Q: The target is a stress-response A/B barrel domain-containing protein: MIRHILLIKFKDSSPASEINKLKGLFESMPEKVEGVQSVEWGINDSPEGKNKDYTHSVLMTFKDEVGRQNYLPHVEHDALKEVFRPLLEDIVVFDYTF

The starting binder is a nanobody: DVQLVESGGGLVQAGGSLRLSCAASGFTVNDYYMYWGRQAPGKGREWVSGITPRSGTTAYASSVKGRFTISRDNAKNTLYLQMNNLKPEDTALYYCARLDSPDVFGDTYWGQGTQVTVSS

Predicted complex (target, then binder):
């Protein structure tokens, strides 16, 4: 399996309604894209203050490399990026196979 | 200028073979995630096969696995799709594409496509 991890810093101007729309798009991916096994949306609640202004996370799991390669150019991913880009100040992406 | 030019499409009988080529310019094919997609009339875009940068890990849609082979020739800066045992349902416009980055900022660049028509 492959873990695909996003740590998200939103622009201060990003509307909460658009962030919620983005959440829904991410959570819909297992149904829409073959090889996406699961998606988890998280909001930082660590008391340590080490999140460096990254407030949200997405944890996506791909079944295998075929699933990841299918997702990256997928039209549903393209549609998600159209909603995501205007909201985004910065992002960290970290993938690993397990 | 990023350019992708597909060729090698045509009319072929079921069970036949074709080899598609994608000549790339403006970038080094080995440095990017490259893929073949296809679109049949009246249907959405479908990912067919991809190859990862440098390591060259290949992947295939279940509908083509065992029949199609993606490869690249770094000396010619060209991506290939060998299509064997073609079926009428493989009829589509085939295009190659480059994905800039896997993240949200990455764009996909694609060519105009080459038509493959498989007759029964």
């Amino acid at each position: 399996m492959i873990r695909h991890i996003l740590l998200i810093k939103f622009k201060d101007s990003s509307p909460a309604s658009e962030i919620n729309k983005l959440k829904g798009l991410f959570e819909s991916m297992p149904e829409k894209v073959e090889g996406v096994q699961s998606v988890e949306w998280g909001i930082n609640d660590s008391p340590e203050g080490k999140n460096k202004d990254y407030t949200h996370s997405v944890l996506m799991t791909f079944k295998d490399e075929v699933g990841r390669q299918n997702y990256l150019p997928h039209v549903e991913h393209d549609a998600l990026k159209e909603v995501f880009r205007p909201l985004l100040e910065d992002i960290v992406v970290f993938d690993y196979t397990f | 200028d990023v350019q992708l030019v597909e060729s090698g499409g045509g009319l072929v009988q079921a069970g036949g073979s074709l080899r598609l080529s994608c000549a790339a310019s403006g970038f080094t094919v080995n440095d990017y995630y490259m893929y073949w997609g296809r679109q049949a009339p009246g249907k959405g875009r479908e990912w067919v096969s991809g190859i990862t940068p440098r390591s060259g890990t290949t992947a295939y849609a279940s509908s083509v696995k065992g029949r199609f082979t993606i490869s690249r020739d770094n000396a010619k800066n060209t991506l290939y799709l060998q299509m064997n045992n073609l079926k009428p349902e493989d009829t589509a416009l085939y295009y190659c594409a480059r994905l800039d980055s896997p993240d949200v900022f990455g764009d996909t660049y694609w060519g105009q496509g080459t038509q493959v028509t498989v007759s029964s």

Where do they meet?

A: On a mostly helical stretch of the target, roughly E65 to I91. Numbering is sequential along each chain, with no antibody scheme. Every structure and outcome here is computed, and none is measured in a lab.

Binder Y33 in CDR1, W47 in the framework, and T57 and A59 in CDR2 surround target Q69. Binder Y35 rests against target P73, and binder R45 forms a salt bridge with target D78. CDR3 covers target L72, K81, F84, L88 and I91, and engages target R85 through backbone hydrogen bonds and a salt bridge from its own D107.

Q: Does the binder mutation V104P, in CDR3, damage the interface?

A: No, binding is predicted to hold. Valine lies against target K81 and F84 and makes a backbone hydrogen bond to R85, whereas proline only grazes K81. Binder Y33 gains a hydrogen bond to target R68 as binder T57 loses its bond to Q69. The contacts don't explain why these losses cost so little. The starting design remains the current lead.

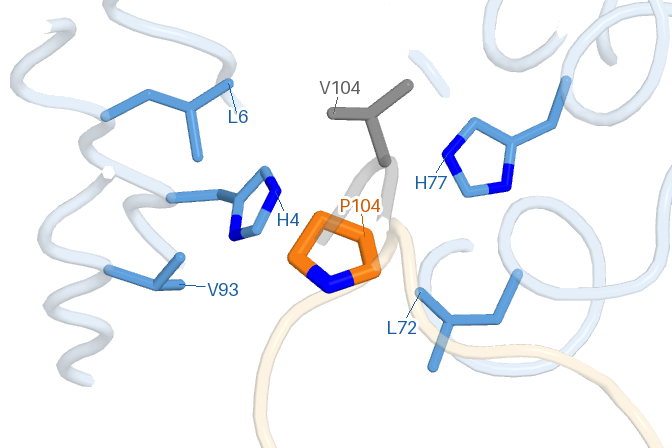
V104P near target H4, L6, L72, H77 and V93, with the old binder laid onto the new pose (old side chain gray, new orange, target residues blue). Only one of the repeated predictions is pictured each time, with dashes for its possible hydrogen bonds; the text follows the consensus of the predictions, so the two can differ.

Q: Would F105W, next along CDR3, raise or lower binding?

A: Neither; it is expected to stay the same. Phenylalanine touches target L88 and I91, while tryptophan touches R85 and L88 and keeps the backbone hydrogen bond to R85. There seems to be room for either ring.

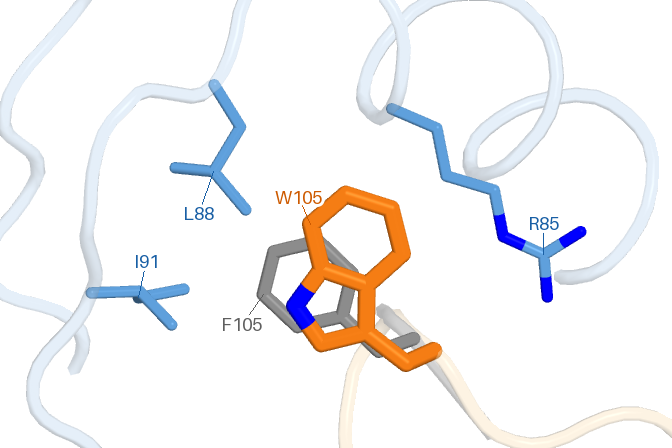
F105W beside target R85, L88 and I91.

Q: Does Y35R+P102L bind more tightly than the current lead?

A: No, predicted binding is weaker. Y35 in CDR1 and P102 in CDR3 originally meet target P73 and L72, respectively, but the variant cannot be placed reliably. A charge may suit that nonpolar patch poorly, though this trial cannot separate the two mutations.

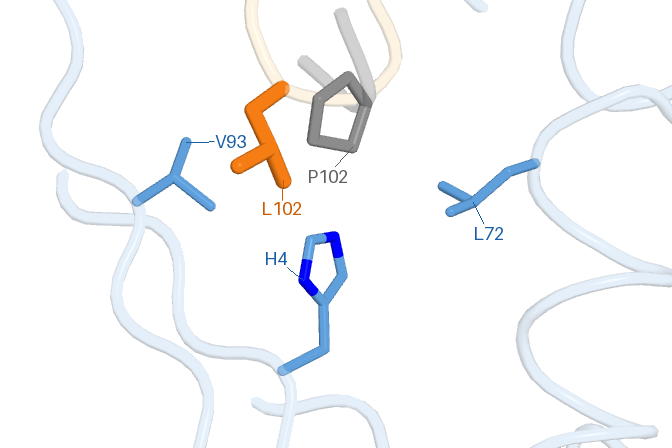
P102L with target H4, L72 and V93.

Q: Should I expect S101L, in CDR3, to leave binding intact or change it?

A: Expect a change for the better, making this the current lead. Neither serine nor leucine touches the target consistently, so the effect may come through the loop's shape. Binder D103 gains hydrogen bonds to target H77 and R85, and binder T57 meets target E65, while binder V104 and G106 let go of target K81.

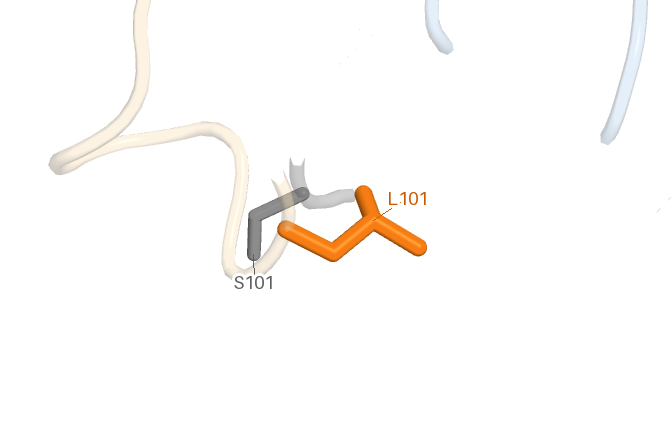
S101L, with no target residue close enough to draw.

Q: Is T57Q, in CDR2, a stronger or weaker binder than the current lead?

A: Weaker, by prediction. Threonine sits against target E65 while its backbone hydrogen-bonds to Q69; glutamine only brushes both. A side chain that branches next to the backbone, as threonine's does, may hold this segment in place better than a long, flexible one.

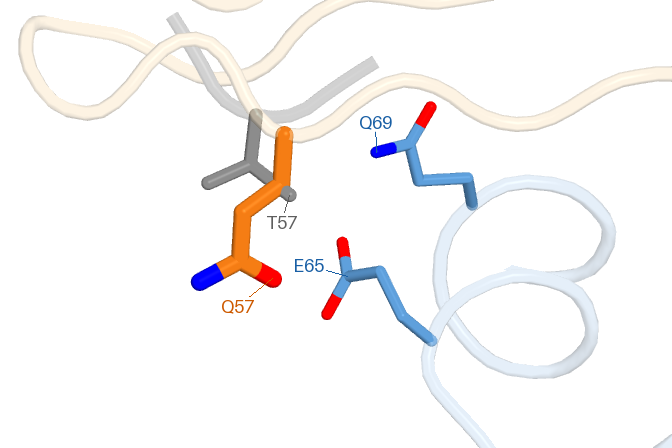
T57Q beside target E65 and Q69.

Q: Is T57S+V104I going to bind worse?

A: Yes, it is predicted to. In the current lead, T57 meets target E65 and Q69, and V104 meets target F84, R85, L88 and I91. The variant has no dependable modelled arrangement, so its contacts cannot show which mutation matters.

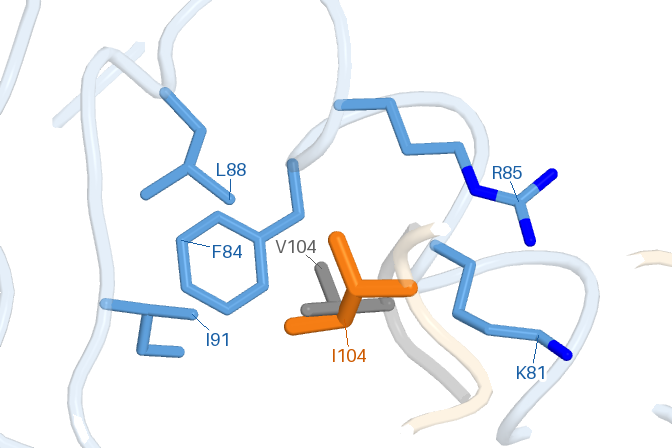
V104I among target K81, F84, R85, L88 and I91.

Q: Can you tell me whether D103Q, in CDR3, damages the interface?

A: Predicted binding holds, and the current lead stays. Aspartate hydrogen-bonds to target H77 and, through its backbone, to K81 and R85. Glutamine instead lies against target L72 and H77, and binder A59 picks up target E65. The new packing may offset the lost bonds.

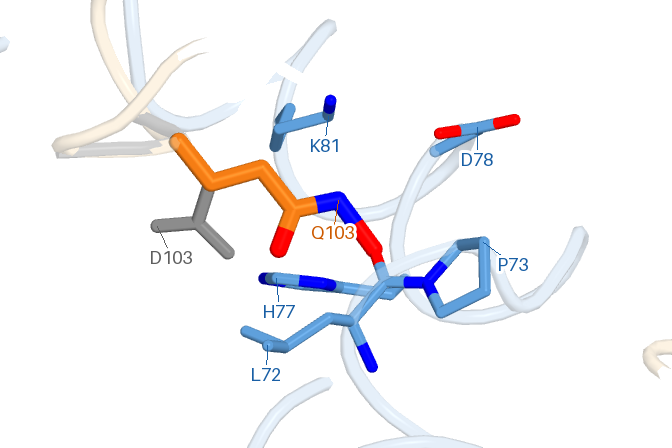
D103Q with target L72, P73, H77, D78 and K81.

Q: With S101L now in place, would F105W raise or lower binding?

A: Neither, according to the prediction. Tryptophan keeps phenylalanine's contacts with target L88 and I91 and adds D90, while binder A59 reaches target E65. Touching more of the target brings no evident benefit here, so phenylalanine stays.

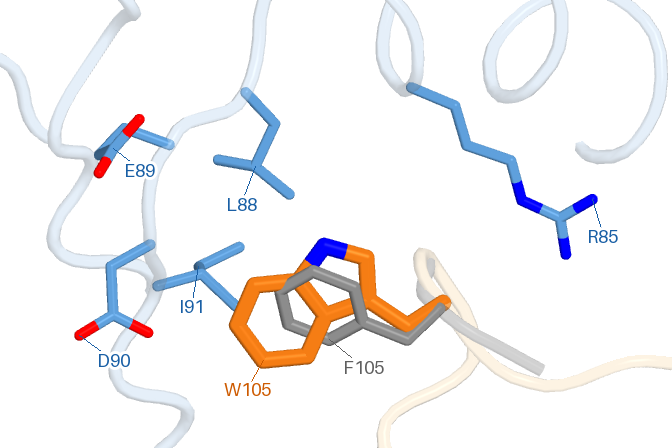
F105W alongside target R85, L88, E89, D90 and I91.

Q: Does V104Q bind more tightly than the current lead?

A: No, modelled binding is weaker. Valine occupies the hydrophobic patch of target F84, L88 and I91, while glutamine finds no lasting contact. Binder F105 gains a backbone hydrogen bond to target R85, but binder positions 103, 104 and 106 lose theirs, and the bond to target H77 goes too. A polar amide probably suits this patch poorly.

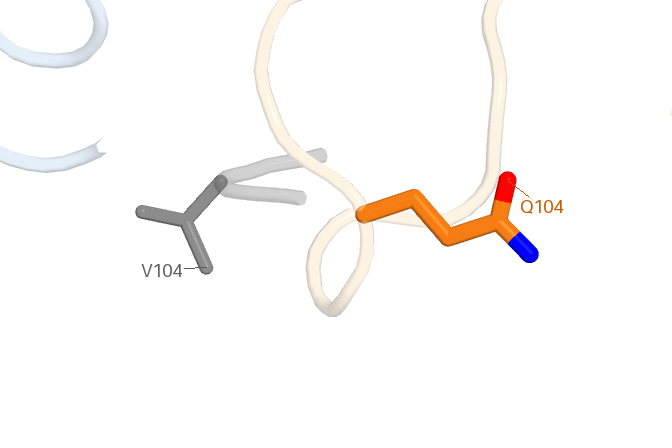
V104Q, with the old binder laid onto the new pose and no target residue near enough to draw.

Q: Should I expect V104I alone to change binding?

A: Expect it to leave binding intact, so valine stays. Isoleucine keeps target F84 and the backbone bond to R85, trading L88 and I91 for K81. Binder D103 gains target L72, and binder T57 loses its bond to Q69. This tolerance suggests that T57S, alone or through the pairing, accounts for the decline with T57S+V104I.

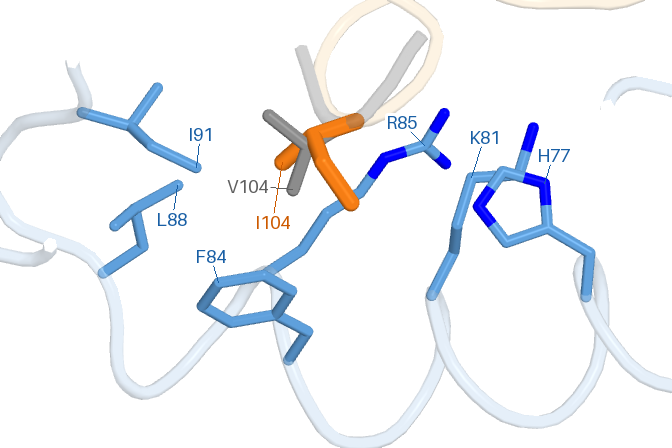
V104I with target H77, K81, F84, R85, L88 and I91.

Q: Is Y35E, in CDR1, stronger or weaker than the current lead?

A: Far weaker, as computed. Tyrosine's ring rests on target P73, and with glutamate no credible complex emerges. Aromatic rings pair well with proline, and a carboxylate probably cannot replace that flat surface.

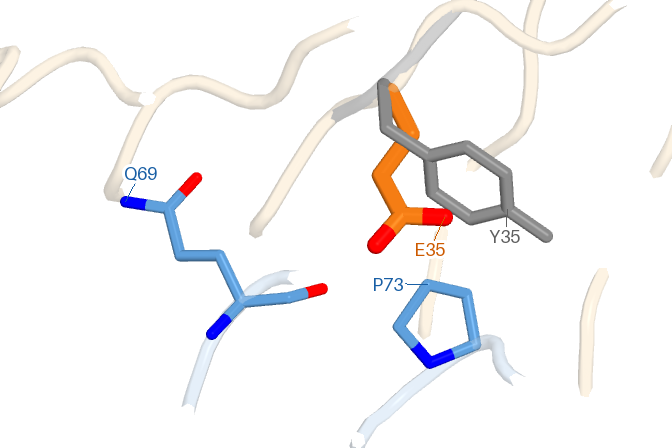
Y35E near target Q69 and P73, with the variant laid onto the earlier design's pose.

Q: Is L99F, in CDR3, going to bind worse?

A: Yes, much worse in the prediction. Leucine makes a hydrophobic contact with target L72, while the phenylalanine variant has no trustworthy placement. Both side chains are nonpolar, so the trouble is plausibly the ring's size and rigidity.

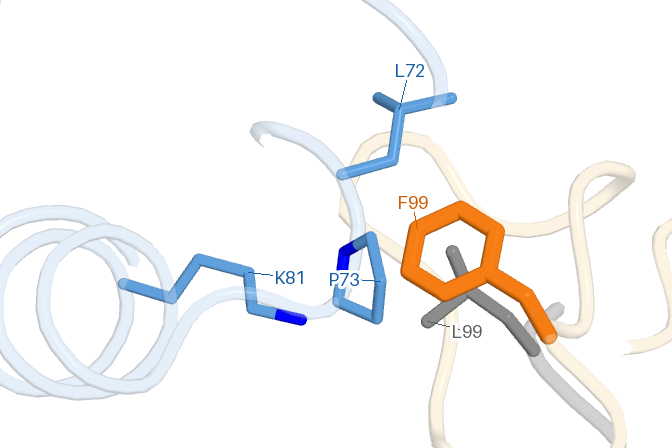
L99F beside target L72, P73 and K81.

Q: Does Y35F+T57S damage the interface?

A: Yes, binding is expected to suffer. Phenylalanine preserves the contact with target P73, but serine only skims E65 and Q69, losing threonine's packing and backbone bond. The salt bridge from binder R45 to target D78 also goes, as does binder D103's bond to target R85. Suspicion again falls on T57S, though neither mutation is tried alone.

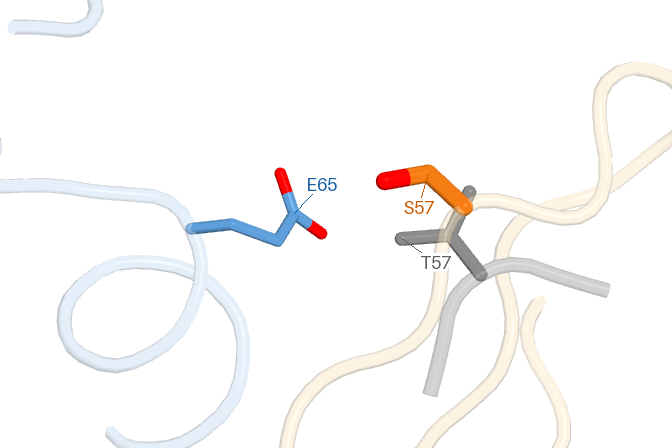
T57S next to target E65.

Q: Would N30S+L101S, in CDR1 and CDR3, raise or lower binding?

A: Lower it, the prediction says. Neither position has a stable target contact before or after. Elsewhere, binder Y33 and A59 each lose a contact with target Q69, and binder W47 leaves target P73, though binder G106 regains its bond to K81. The decline fits the undoing of S101L, but N30S may contribute.

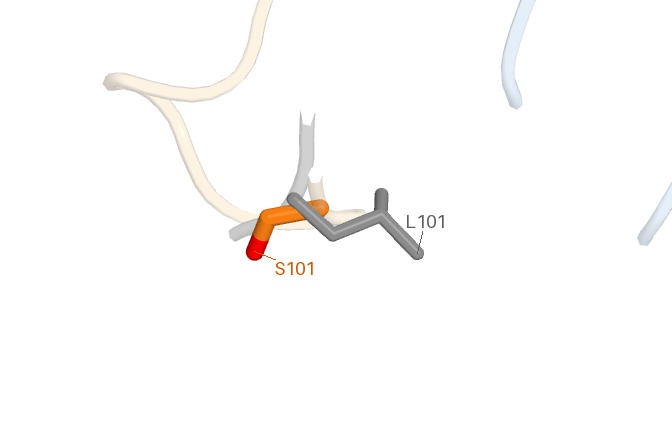
L101S, with no target residue within drawing distance.

Q: Does Y33P+Y35P, both in CDR1, bind more tightly?

A: No, computed binding is weaker. Y33 lies against target Q69 and hydrogen-bonds to its side chain and backbone, and proline does none of this. Position 35 still touches target P73. CDR3 gains contacts with target P73 and K81, but binder W47, T57 and A59 each lose one. The prolines may also distort the backbone, and their effects cannot be separated.

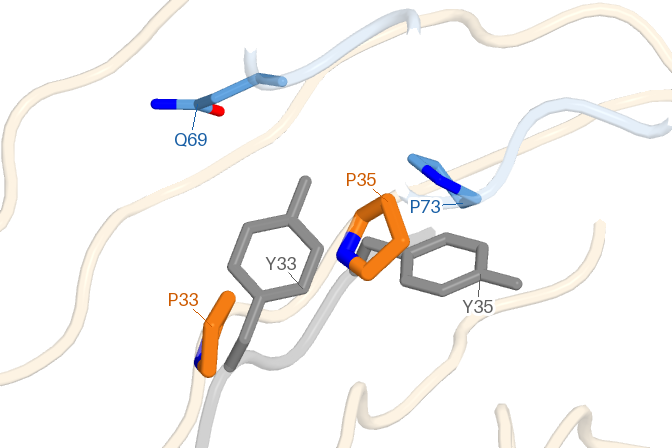
Y33P+Y35P with target Q69 and P73.

Q: Should I expect T52L, in CDR2, to leave binding intact or change it?

A: Change it, for the better as modelled. Threonine hardly reaches target E65 and Q69, whereas leucine settles against Q69, and binder A59 gains target E65. The longer nonpolar side chain seems to fill spare room beside Q69. T52L joins S101L in the current lead.

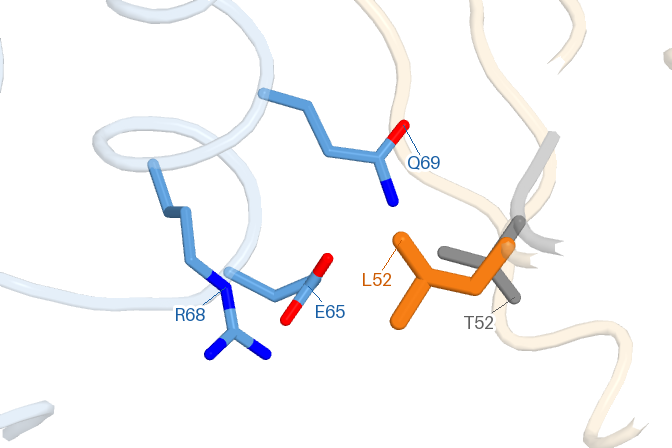
T52L beside target E65, R68 and Q69.

Q: Is G50Q, also in CDR2, stronger or weaker than the current lead?

A: It is predicted to be far weaker. Glycine sits just within reach of target Q69, and the variant yields no reliable complex. Because glycine has no side chain, it may leave space that Q69 needs among the surrounding binder residues.

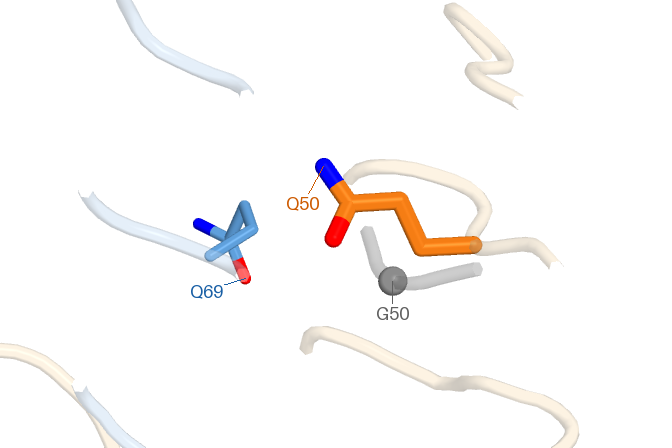
G50Q next to target Q69.

Q: Is T57I+P102S, in CDR2 and CDR3, going to bind worse?

A: No, it is predicted to bind far better, and both mutations enter the current lead. Isoleucine keeps threonine's contact with target E65 and backbone bond to Q69, consistent with a preference for branching there. Serine gives up proline's contact, by now with target V93, and may let CDR3 resettle. Binder F105 gains target K81 and F84, binder V104 releases F84, R85 and L88, and binder Y33 gains target P73. Neither mutation can be credited alone.

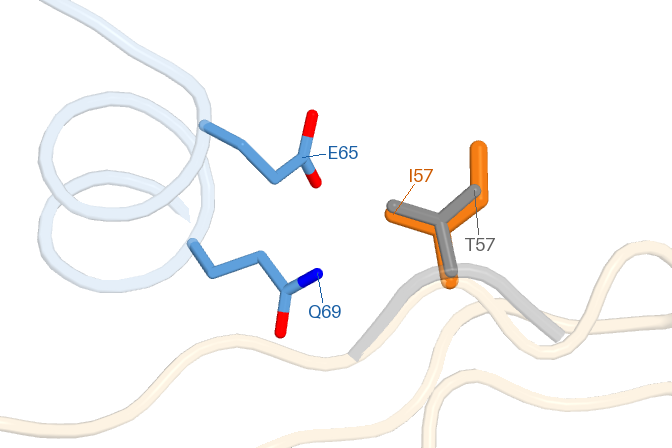
T57I with target E65 and Q69.

Q: Does G50Y+L101I damage the interface?

A: Yes, predicted binding suffers greatly. In the current lead, G50 just brushes target Q69, and L101 now rests against target L72. The variant's placement is too uncertain to read contacts from. Crowding at position 50 would match G50Q, but L101I may share the blame.

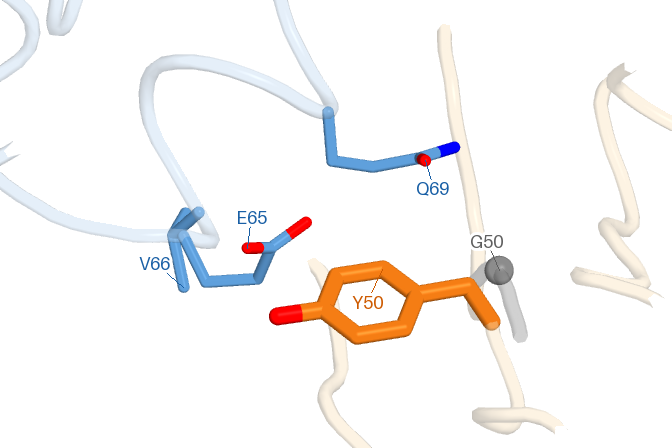
G50Y near target E65, V66 and Q69.

Q: Which design comes out best overall?

A: The one carrying T52L+T57I+S101L+P102S, which has a confidently modelled interface and is predicted to bind far better than the start.

Its sequence is: DVQLVESGGGLVQAGGSLRLSCAASGFTVNDYYMYWGRQAPGKGREWVSGILPRSGITAYASSVKGRFTISRDNAKNTLYLQMNNLKPEDTALYYCARLDLSDVFGDTYWGQGTQVTVSS

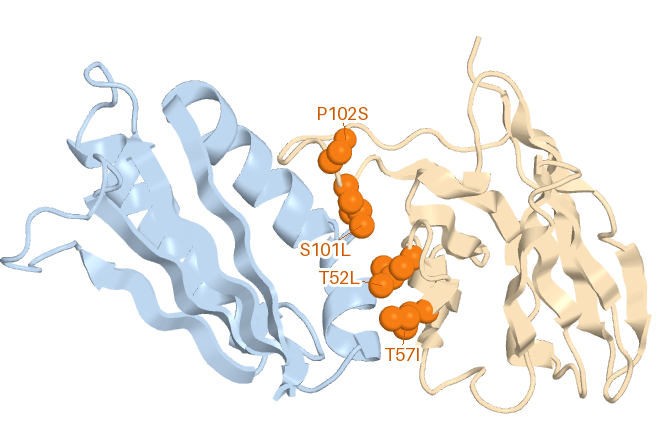
The whole final complex, with the target pale blue, the binder pale orange and the side chains that differ from the start as orange spheres.

Q: What does this target want from a binder?

A: The predictions favor a close fit around target Q69 and P73. On the binder, that means hydrogen bonds from Y33, an aromatic ring at 35, leucine at 52 and glycine leaving room at 50. W47 and A59 line the same site, though no trial varies them. Position 57 seems to prefer branching next to the backbone, with isoleucine faring best in the company of P102S.

In CDR3, they favor leucines at 99 and 101 against target L72, a modest nonpolar side chain at 104 near target I91, and an aromatic at 105 against target K81, F84, R85 and L88, with a backbone hydrogen bond to R85. Tryptophan there offers nothing over phenylalanine.

They disfavor bulk at binder position 50, phenylalanine at 99, glutamate at 35, and glutamine at 57 or 104. Serine at 57, arginine at 35 and prolines at 33 and 35 also look unfavorable, although that evidence comes only from paired mutations.